Reshaping a minibinder against a Streptomyces DUF4326 protein

The target is a DUF4326 domain-containing protein from a species of Streptomyces. Its site consists of a strand, a short loop and one face of the helix that follows.

Target sequence: MARRTDRQIALGAPTRIQRSRTKGWRAPAGALYVGRGSRWGNPYVVTQLGQEHAVIDSRTTGVIFSSDSEPKARRVACTWYRAWLSSQPGLLAAVRRQLGGHDLMCWCPLPEPGDPDHCHAAVLLEHANDQEKTRA

Starting minibinder, 81 residues: EERDRYKFRFRLYLKNGLRIYIDVDKNGRVTLYYKSRRASKRAIRAALAELSEIMPAVLDEEELRHFYRELRRVLREIDEE

A model of the two together, with the target as the first chain:
Amino acid sequence: MARRTDRQIALGAPTRIQRSRTKGWRAPAGALYVGRGSRWGNPYVVTQLGQEHAVIDSRTTGVIFSSDSEPKARRVACTWYRAWLSSQPGLLAAVRRQLGGHDLMCWCPLPEPGDPDHCHAAVLLEHANDQEKTRA
Amino acid sequence: EERDRYKFRFRLYLKNGLRIYIDVDKNGRVTLYYKSRRASKRAIRAALAELSEIMPAVLDEEELRHFYRELRRVLREIDEE
């Protein structure tokens, strides 16, 4: 009936997972952690400073963005990660080699259905599993 | 007062002391400016060009239209200095 979305055919395709501290929760077999502390982590950190949400470049400790909207700050952090990662050919090669085919997990909340995922793990999934763009 | 005028703002710290500022006020108007100590005109133009490729992902259509107008103004001012 509805051949509407790639999500319906993505059964078994690598997905972004939210890691949980809930009792009994276990990472799916084969899932890889890509959050803070891993080599894959987003250097652009969203944090709350007073009434605002800031994006901080953790490498310089400089605030690059501020807003009263946390979703906006997360979108900015993800956008900056995407641009930065695209300029990192060695890391991109490692992403394709080491992360392809794996579910990727971090602590970020999952988006509402139909909304974009403003987590760096979604950017990693895209690069790790999108071999046709480089060949086609 | 100025803190209350904006919806969000960017402060970008780049090489050679180049800083680029983008303020978006509550009416969606954009102000773009920079401060530089050692960055060449070529480096400033390159940074602004790179920024213009990223900003569509984080601005709505009205904000982006204002951003491009500010970008043209700033690039013209760089040429006149």

Every structure and every effect on binding described here comes from computation, and none is measured.

At the start, the binder's first strand pairs with the target's strand, with backbone hydrogen bonds from Arg9 to target Ser66 and from Arg11 to target Ile64. Binder Phe8 rests against target Phe65, Ser67 and Lys72, Phe10 against target Phe65, Val76 and Trp80, and Leu12 against target Trp80. The binder's first helix meets the target's helix through Leu51, Ile54, Ala57 and Val58. All substitutions are in the binder, and each variant is built on and compared with the current lead, initially the starting design.

Does predicted binding rise after Y6L+K7H+A57E+V58Y? No, it falls sharply. Binder Tyr6 and Lys7 contribute little contact, but Ala57 sits against target Thr79, and Val58 against target Val76, Thr79 and Trp80. The variant cannot be placed reliably on the target. Larger side chains at 57 and 58 may crowd the meeting of the helices, though no substitution is tested alone.

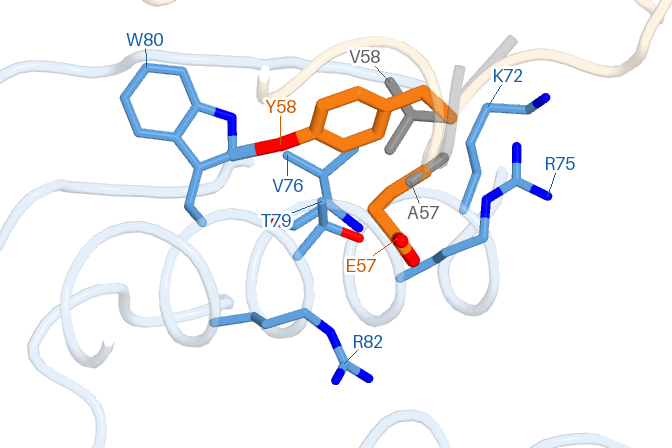
V58Y and A57E, with old side chains in gray, new ones in orange, and target Lys72, Arg75, Val76, Thr79, Trp80 and Arg82 in blue. Dashes in these pictures mark polar contacts in a single prediction; some don't hold up in repeat predictions, and the text doesn't count them.

Is the L12D+L59V variant predicted to bind more strongly? No, it appears to bind far more weakly. Binder Leu12 lies against target Trp80, while Leu59, in a loop, only grazes target Lys72. No dependable complex emerges after the change. A charged aspartate is a poor partner for a tryptophan ring, which makes L12D the likelier cause.

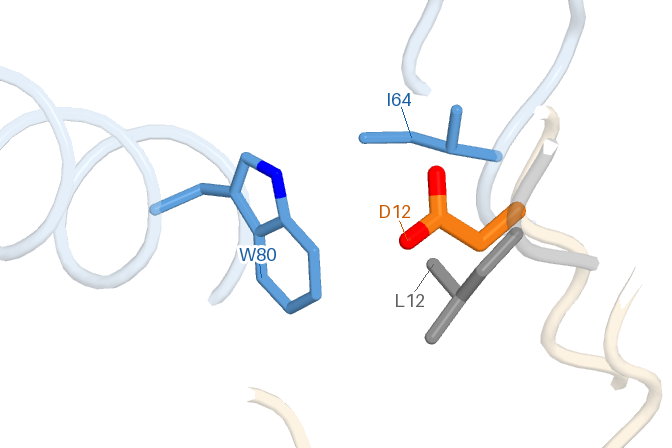
L12D with target Ile64 and Trp80.

Does R9Q+R11N+L12I+A57Y improve modelled binding? No, it makes it much worse. The substitutions alter the paired strand, the leucine beside target Trp80 and the alanine beside target Thr79, and the binder's position becomes uncertain. Tyrosine may be too bulky where alanine approaches the target's helix, but the strand changes could also contribute.

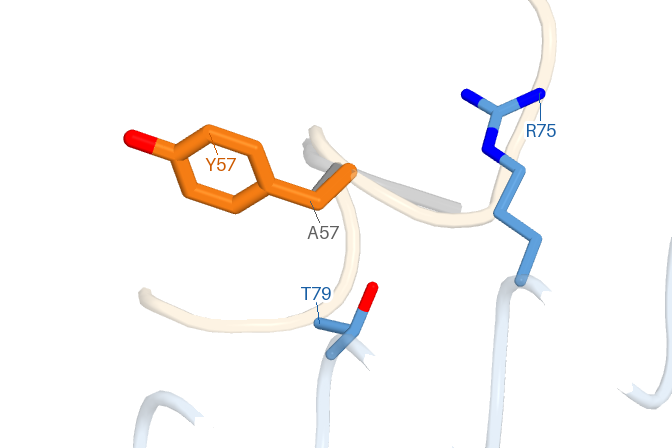
A57Y with target Arg75 and Thr79.

How would K7Q+F10K change engagement with the target? It is predicted to weaken greatly. Binder Lys7 only brushes target Ser67 and Asp68, whereas Phe10 sits among target Phe65, Val76 and Trp80. The variant finds no convincing fit, plausibly because lysine brings a charge into a hydrophobic patch suited to an aromatic ring.

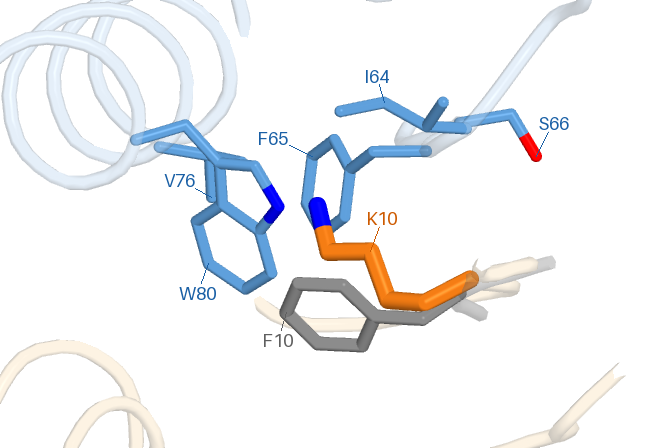
F10K laid onto the earlier design's pose, with target Phe65, Val76 and Trp80.

Would you keep the N16R+K35I variant or drop it? Keep it, since predicted binding improves, and it becomes the current lead. Binder position 16 is in a loop and position 35 in the third strand. Neither holds a steady contact with the target before or after, so the contacts do not explain the gain. An effect on the binder's own fold is possible, as isoleucine generally suits strands.

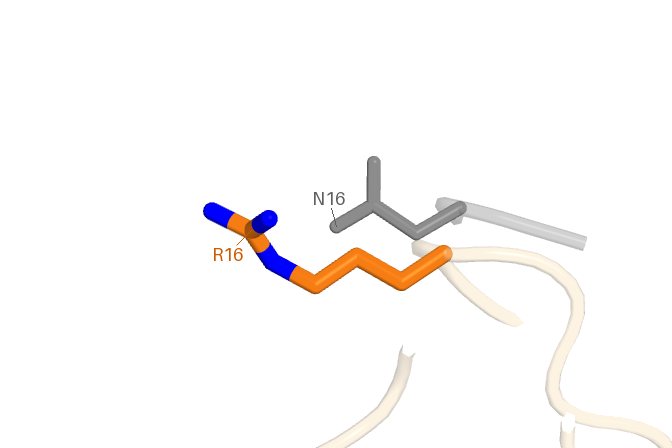
N16R, with no target residue close enough to be drawn.

Does K7R+F10K compromise binding relative to the current lead? Yes, the computed loss is severe. Arginine preserves the positive charge at binder position 7, yet the complex is again unresolved. With F10K faring badly alongside both glutamine and arginine, suspicion falls on replacing the ring that meets target Phe65, Val76 and Trp80.

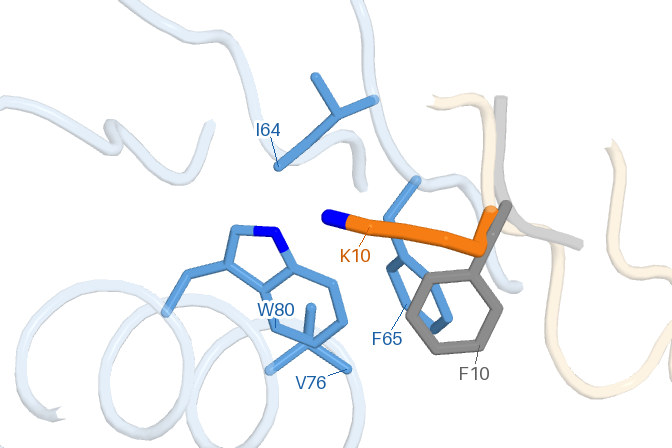
F10K overlaid on the earlier design's pose, with target Ile64, Phe65, Val76 and Trp80.

Does computed binding rise after F8H+R9L? No, it drops steeply. Histidine puts a smaller, more polar ring where binder Phe8 meets target Phe65, Ser67 and Lys72, and leucine replaces the arginine paired with target Ser66. No trustworthy arrangement results. Leucine could in principle make the same backbone bond, so the cause remains open.

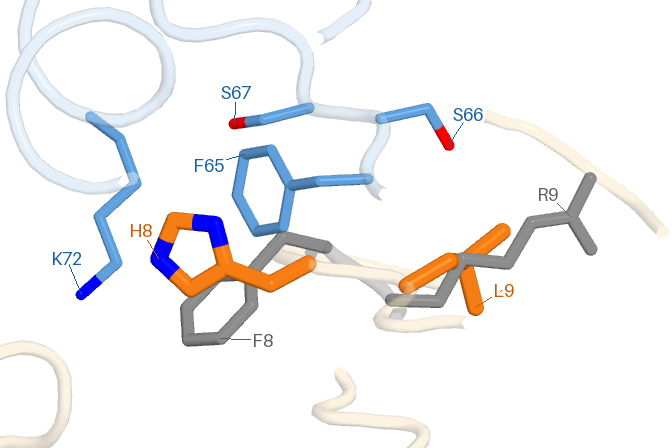
F8H and R9L on the earlier design's pose, with target Phe65, Ser66, Ser67 and Lys72.

Is R11L+Y13R+M55W+L59Q predicted to strengthen binding? No, it appears to weaken it greatly. Binder Arg11 pairs with target Ile64, while Tyr13, Met55 and Leu59 lightly touch target Val63, Trp80 and Lys72, respectively. The variant has no settled placement. A tryptophan at 55 might crowd target Trp80, but such scattered changes prevent a firm assignment.

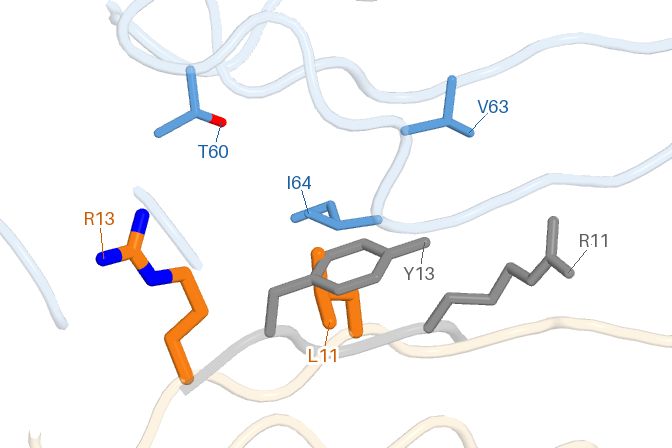
R11L and Y13R on the earlier design's pose, with target Thr60, Val63 and Ile64.

Does R11I+L59Q improve predicted binding? No, it makes it far worse. Isoleucine should be able to keep the backbone bond to target Ile64, and binder Leu59 hardly reaches target Lys72, so the old contacts do little to explain why the docking becomes unreliable. Leu59 may help support the binder's own fold.

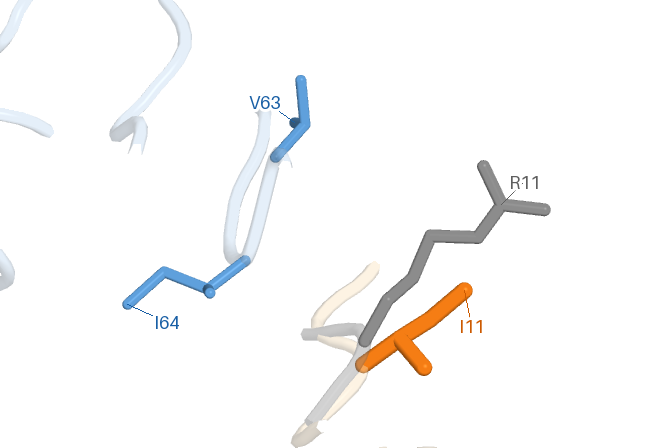
R11I laid onto the earlier design's pose, with target Val63 and Ile64.

How would L12I+A57E change the binder's engagement? Modelled engagement weakens markedly. Binder Ile12 still lies against target Trp80, and Glu57 retains both the backbone hydrogen bond to target Arg75 and the contact with target Thr79. These preserved contacts leave the loss unexplained. Although the glutamate is near that arginine, no salt bridge appears.

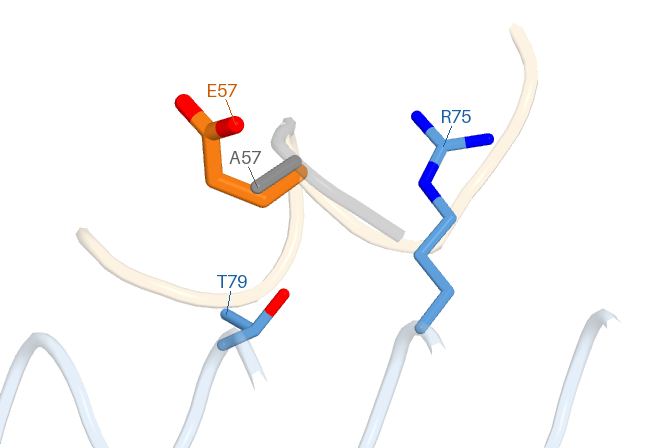
A57E with target Arg75 and Thr79.

Would you keep or drop K7Q+I54Y? Drop it, as predicted binding suffers badly. Binder Lys7 is peripheral, but Ile54 fits against target Trp80 and Ala83, and the variant lacks a clear binding position. The long, rigid tyrosine may not fit between the helices, although its effect is not separated from that of K7Q.

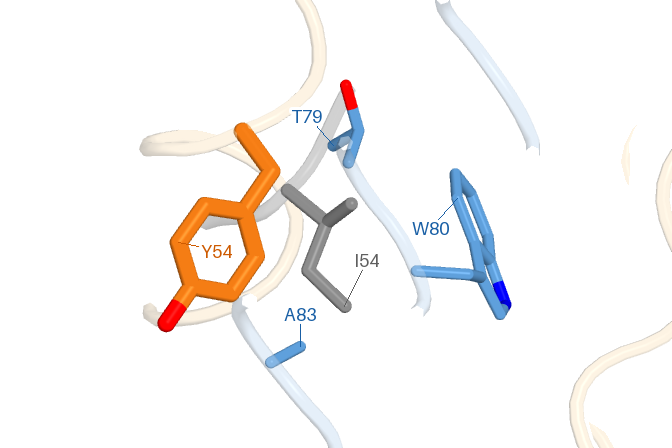
I54Y with target Thr79, Trp80 and Ala83.

Does K7I+F10I compromise binding? Yes, it is predicted to do so heavily. Isoleucine keeps binder position 10 hydrophobic, yet no credible complex forms. The patch of target Phe65, Val76 and Trp80 may need the reach and flat face of phenylalanine. Losing the binder's lysine near target Asp68 could also matter.

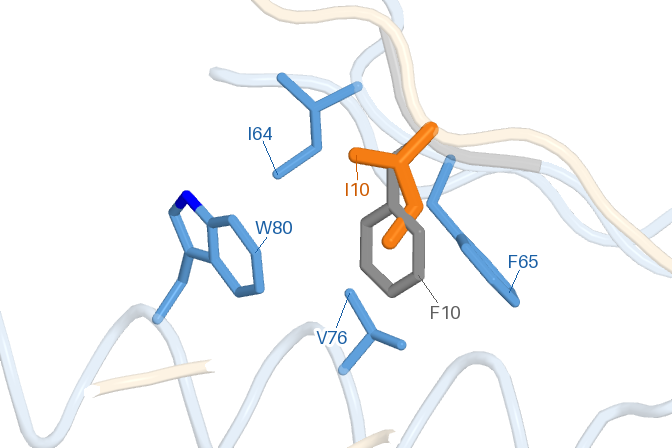
F10I with target Ile64, Phe65, Val76 and Trp80.

Does modelled binding rise after R9L+R11F? No, it falls a long way. The binder arginines whose backbones pair with target Ser66 and Ile64 both become hydrophobic, and the pairing can no longer be placed with confidence. Backbone bonds do not require arginine, so the loss may reflect a preference for polar side chains on this face of the strand.

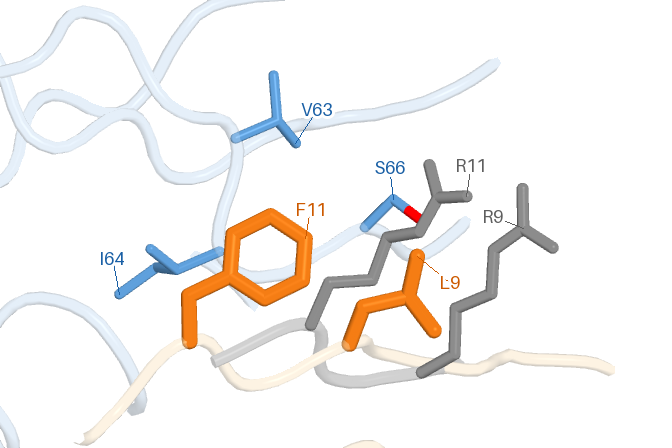
R9L and R11F on the earlier design's pose, with target Val63, Ile64 and Ser66.

Is the F10L+A57N variant expected to bind more strongly? No, it appears much weaker. Leucine removes the binder's ring from beside target Phe65 and Trp80, while asparagine adds size and polarity at the position facing target Thr79. The resulting orientation is uncertain, and either change could disturb the close fit.

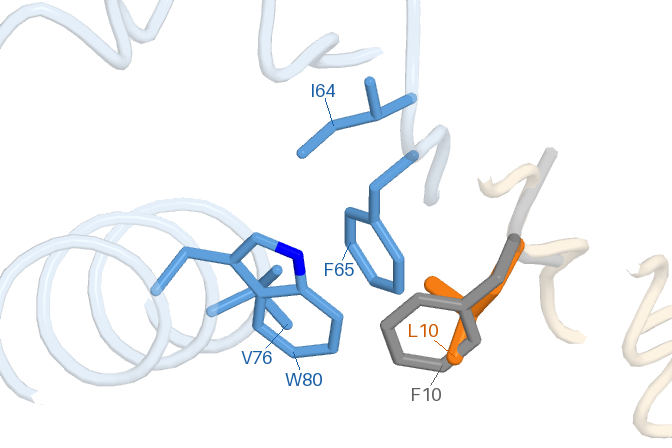
F10L overlaid on the earlier design's pose, with target Phe65, Val76 and Trp80.

Does F8I+R11P improve computed binding? No, it makes it far worse. Isoleucine replaces the ring beside target Phe65, proline replaces the residue paired with target Ile64, and no reliable fit remains. Proline has no backbone amide hydrogen and tends to distort strands, so disrupted pairing is a reasonable, though unproven, explanation.

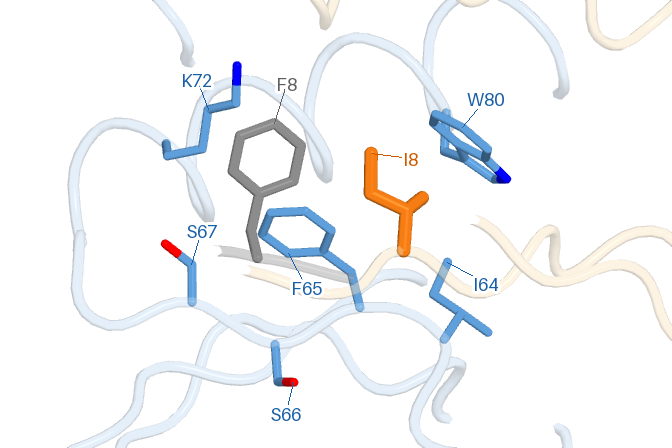
F8I on the earlier design's pose, with target residues including Phe65, Ser67 and Lys72.

How would F10Y+R11Y change engagement? It is predicted to weaken drastically. Binder position 10 stays aromatic, but the complex is poorly defined. The added hydroxyl may be hard to bury among target Phe65, Val76 and Trp80, and a bulky ring at 11, opposite target Ile64, may carry its own cost.

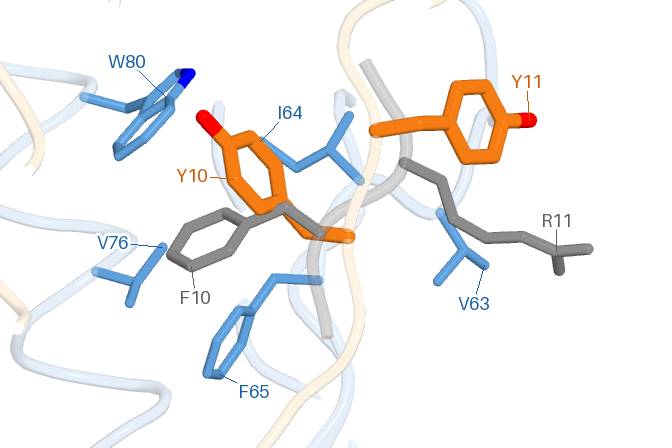
F10Y and R11Y on the earlier design's pose, with target Val63, Ile64, Phe65, Val76 and Trp80.

Would you keep the F8D+I54L variant or drop it? Keep it, because predicted binding improves, making this the current lead. Binder Asp8 stays against target Phe65 and Lys72, adding a hydrogen bond to target Ser67 and a salt bridge to that lysine. Leu54 still meets target Trp80 but no longer target Ala83.

Elsewhere, binder Arg11 settles against target Ile64 and Met55 against target Trp80, while Leu12 loses its contact with that tryptophan and Val58 its backbone bond to target Lys72. Like charges also come close, binder Asp8 to target Asp68 and binder Lys7 to target Lys72. The new polar bonds plausibly outweigh these costs, though the credit belongs to the pair of substitutions.

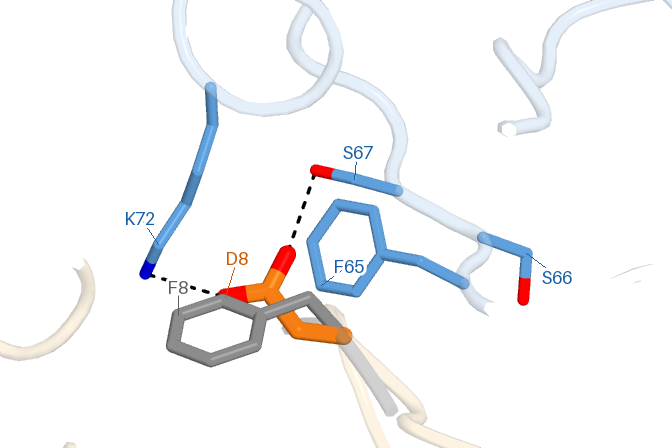
F8D with target Phe65, Ser66, Ser67 and Lys72.

Does R9K+R11K+V58S+E63D compromise binding relative to the current lead? Yes, the predicted loss is large. Both lysines preserve the strand's backbone bonds, although Lys11 gives up the packing against target Ile64. Binder Val58 sits snugly against target Arg75, Val76 and Thr79, which Ser58 only skims. Shortening Glu63, in the binder's second helix, removes its salt bridge to target Lys72, while binder Asp60 gains one. Looser hydrophobic packing is a plausible cause.

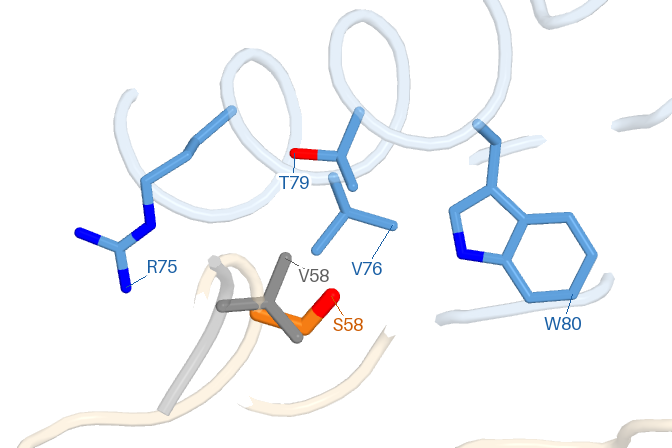
V58S with target Arg75, Val76, Thr79 and Trp80.

Does predicted binding rise after R11N+Y13P+K26R+I44T? Yes, it rises, and the variant becomes the current lead. In a binder loop, Arg26 forms a salt bridge to target Asp68 where lysine had no steady contact. Asn11 keeps the backbone bond to target Ile64 without arginine's packing, Pro13 grazes that isoleucine where tyrosine grazed target Val63, and position 44 stays out of contact.

Binder Leu12 regains target Trp80, Leu54 reaches target Ala83, and Val58 recovers its backbone bond to target Lys72. Binder Met55 loses its packing with target Trp80, and Asp8 loses both its packing with target Lys72 and its closeness to target Asp68. Better charge pairing around the target's loop may explain the gain, but no substitution is isolated.

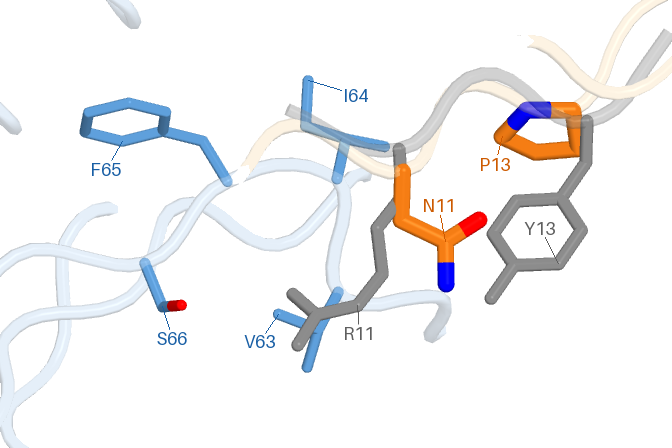
R11N and Y13P with target Val63, Ile64, Phe65 and Ser66.

This last variant is the best overall. It carries F8D+R11N+Y13P+N16R+K26R+K35I+I44T+I54L, has a confidently modelled interface, and is predicted to bind far better than the starting design.

Final sequence: EERDRYKDRFNLPLKRGLRIYIDVDRNGRVTLYYISRRASKRATRAALAELSELMPAVLDEEELRHFYRELRRVLREIDEE

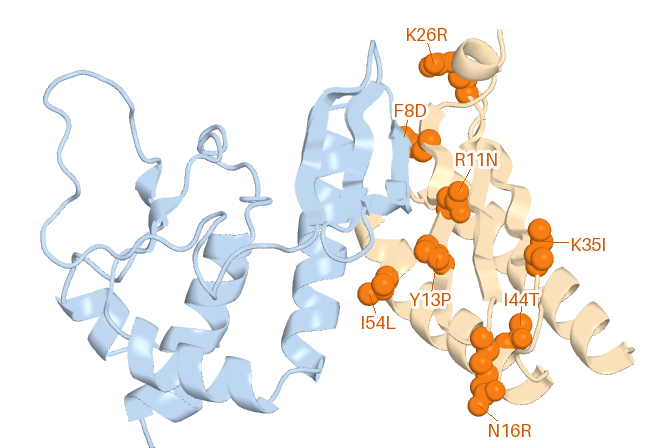
The whole final complex, with the target pale blue, the binder pale orange and side chains that differ from the start as orange spheres.

The predictions favor a binder that covers target Phe65, Val76, Thr79 and Trp80 with closely fitting hydrophobic side chains. That means phenylalanine at binder position 10, leucines at 12, 51 and 54, a small alanine at 57 and valine at 58. They also favor backbone pairing with target Ser66 and Ile64 through polar residues at 9 and 11, and complementary charges at the rim, with binder Asp8 facing target Lys72 and binder Arg26 facing target Asp68.

The predictions disfavor every tested replacement of binder Phe10, Leu12, Ala57 or Val58, and likewise of Lys7, Arg9 or Leu59, whose side-chain roles are less clear. They also argue against tyrosine at 54 and against hydrophobic residues, aromatic rings or proline at 11, although proline is tolerated at 13, beyond the paired stretch. Because every variant combines substitutions, each of these preferences is an inference: R11N appears both in a variant with much weaker predicted binding and in the best design.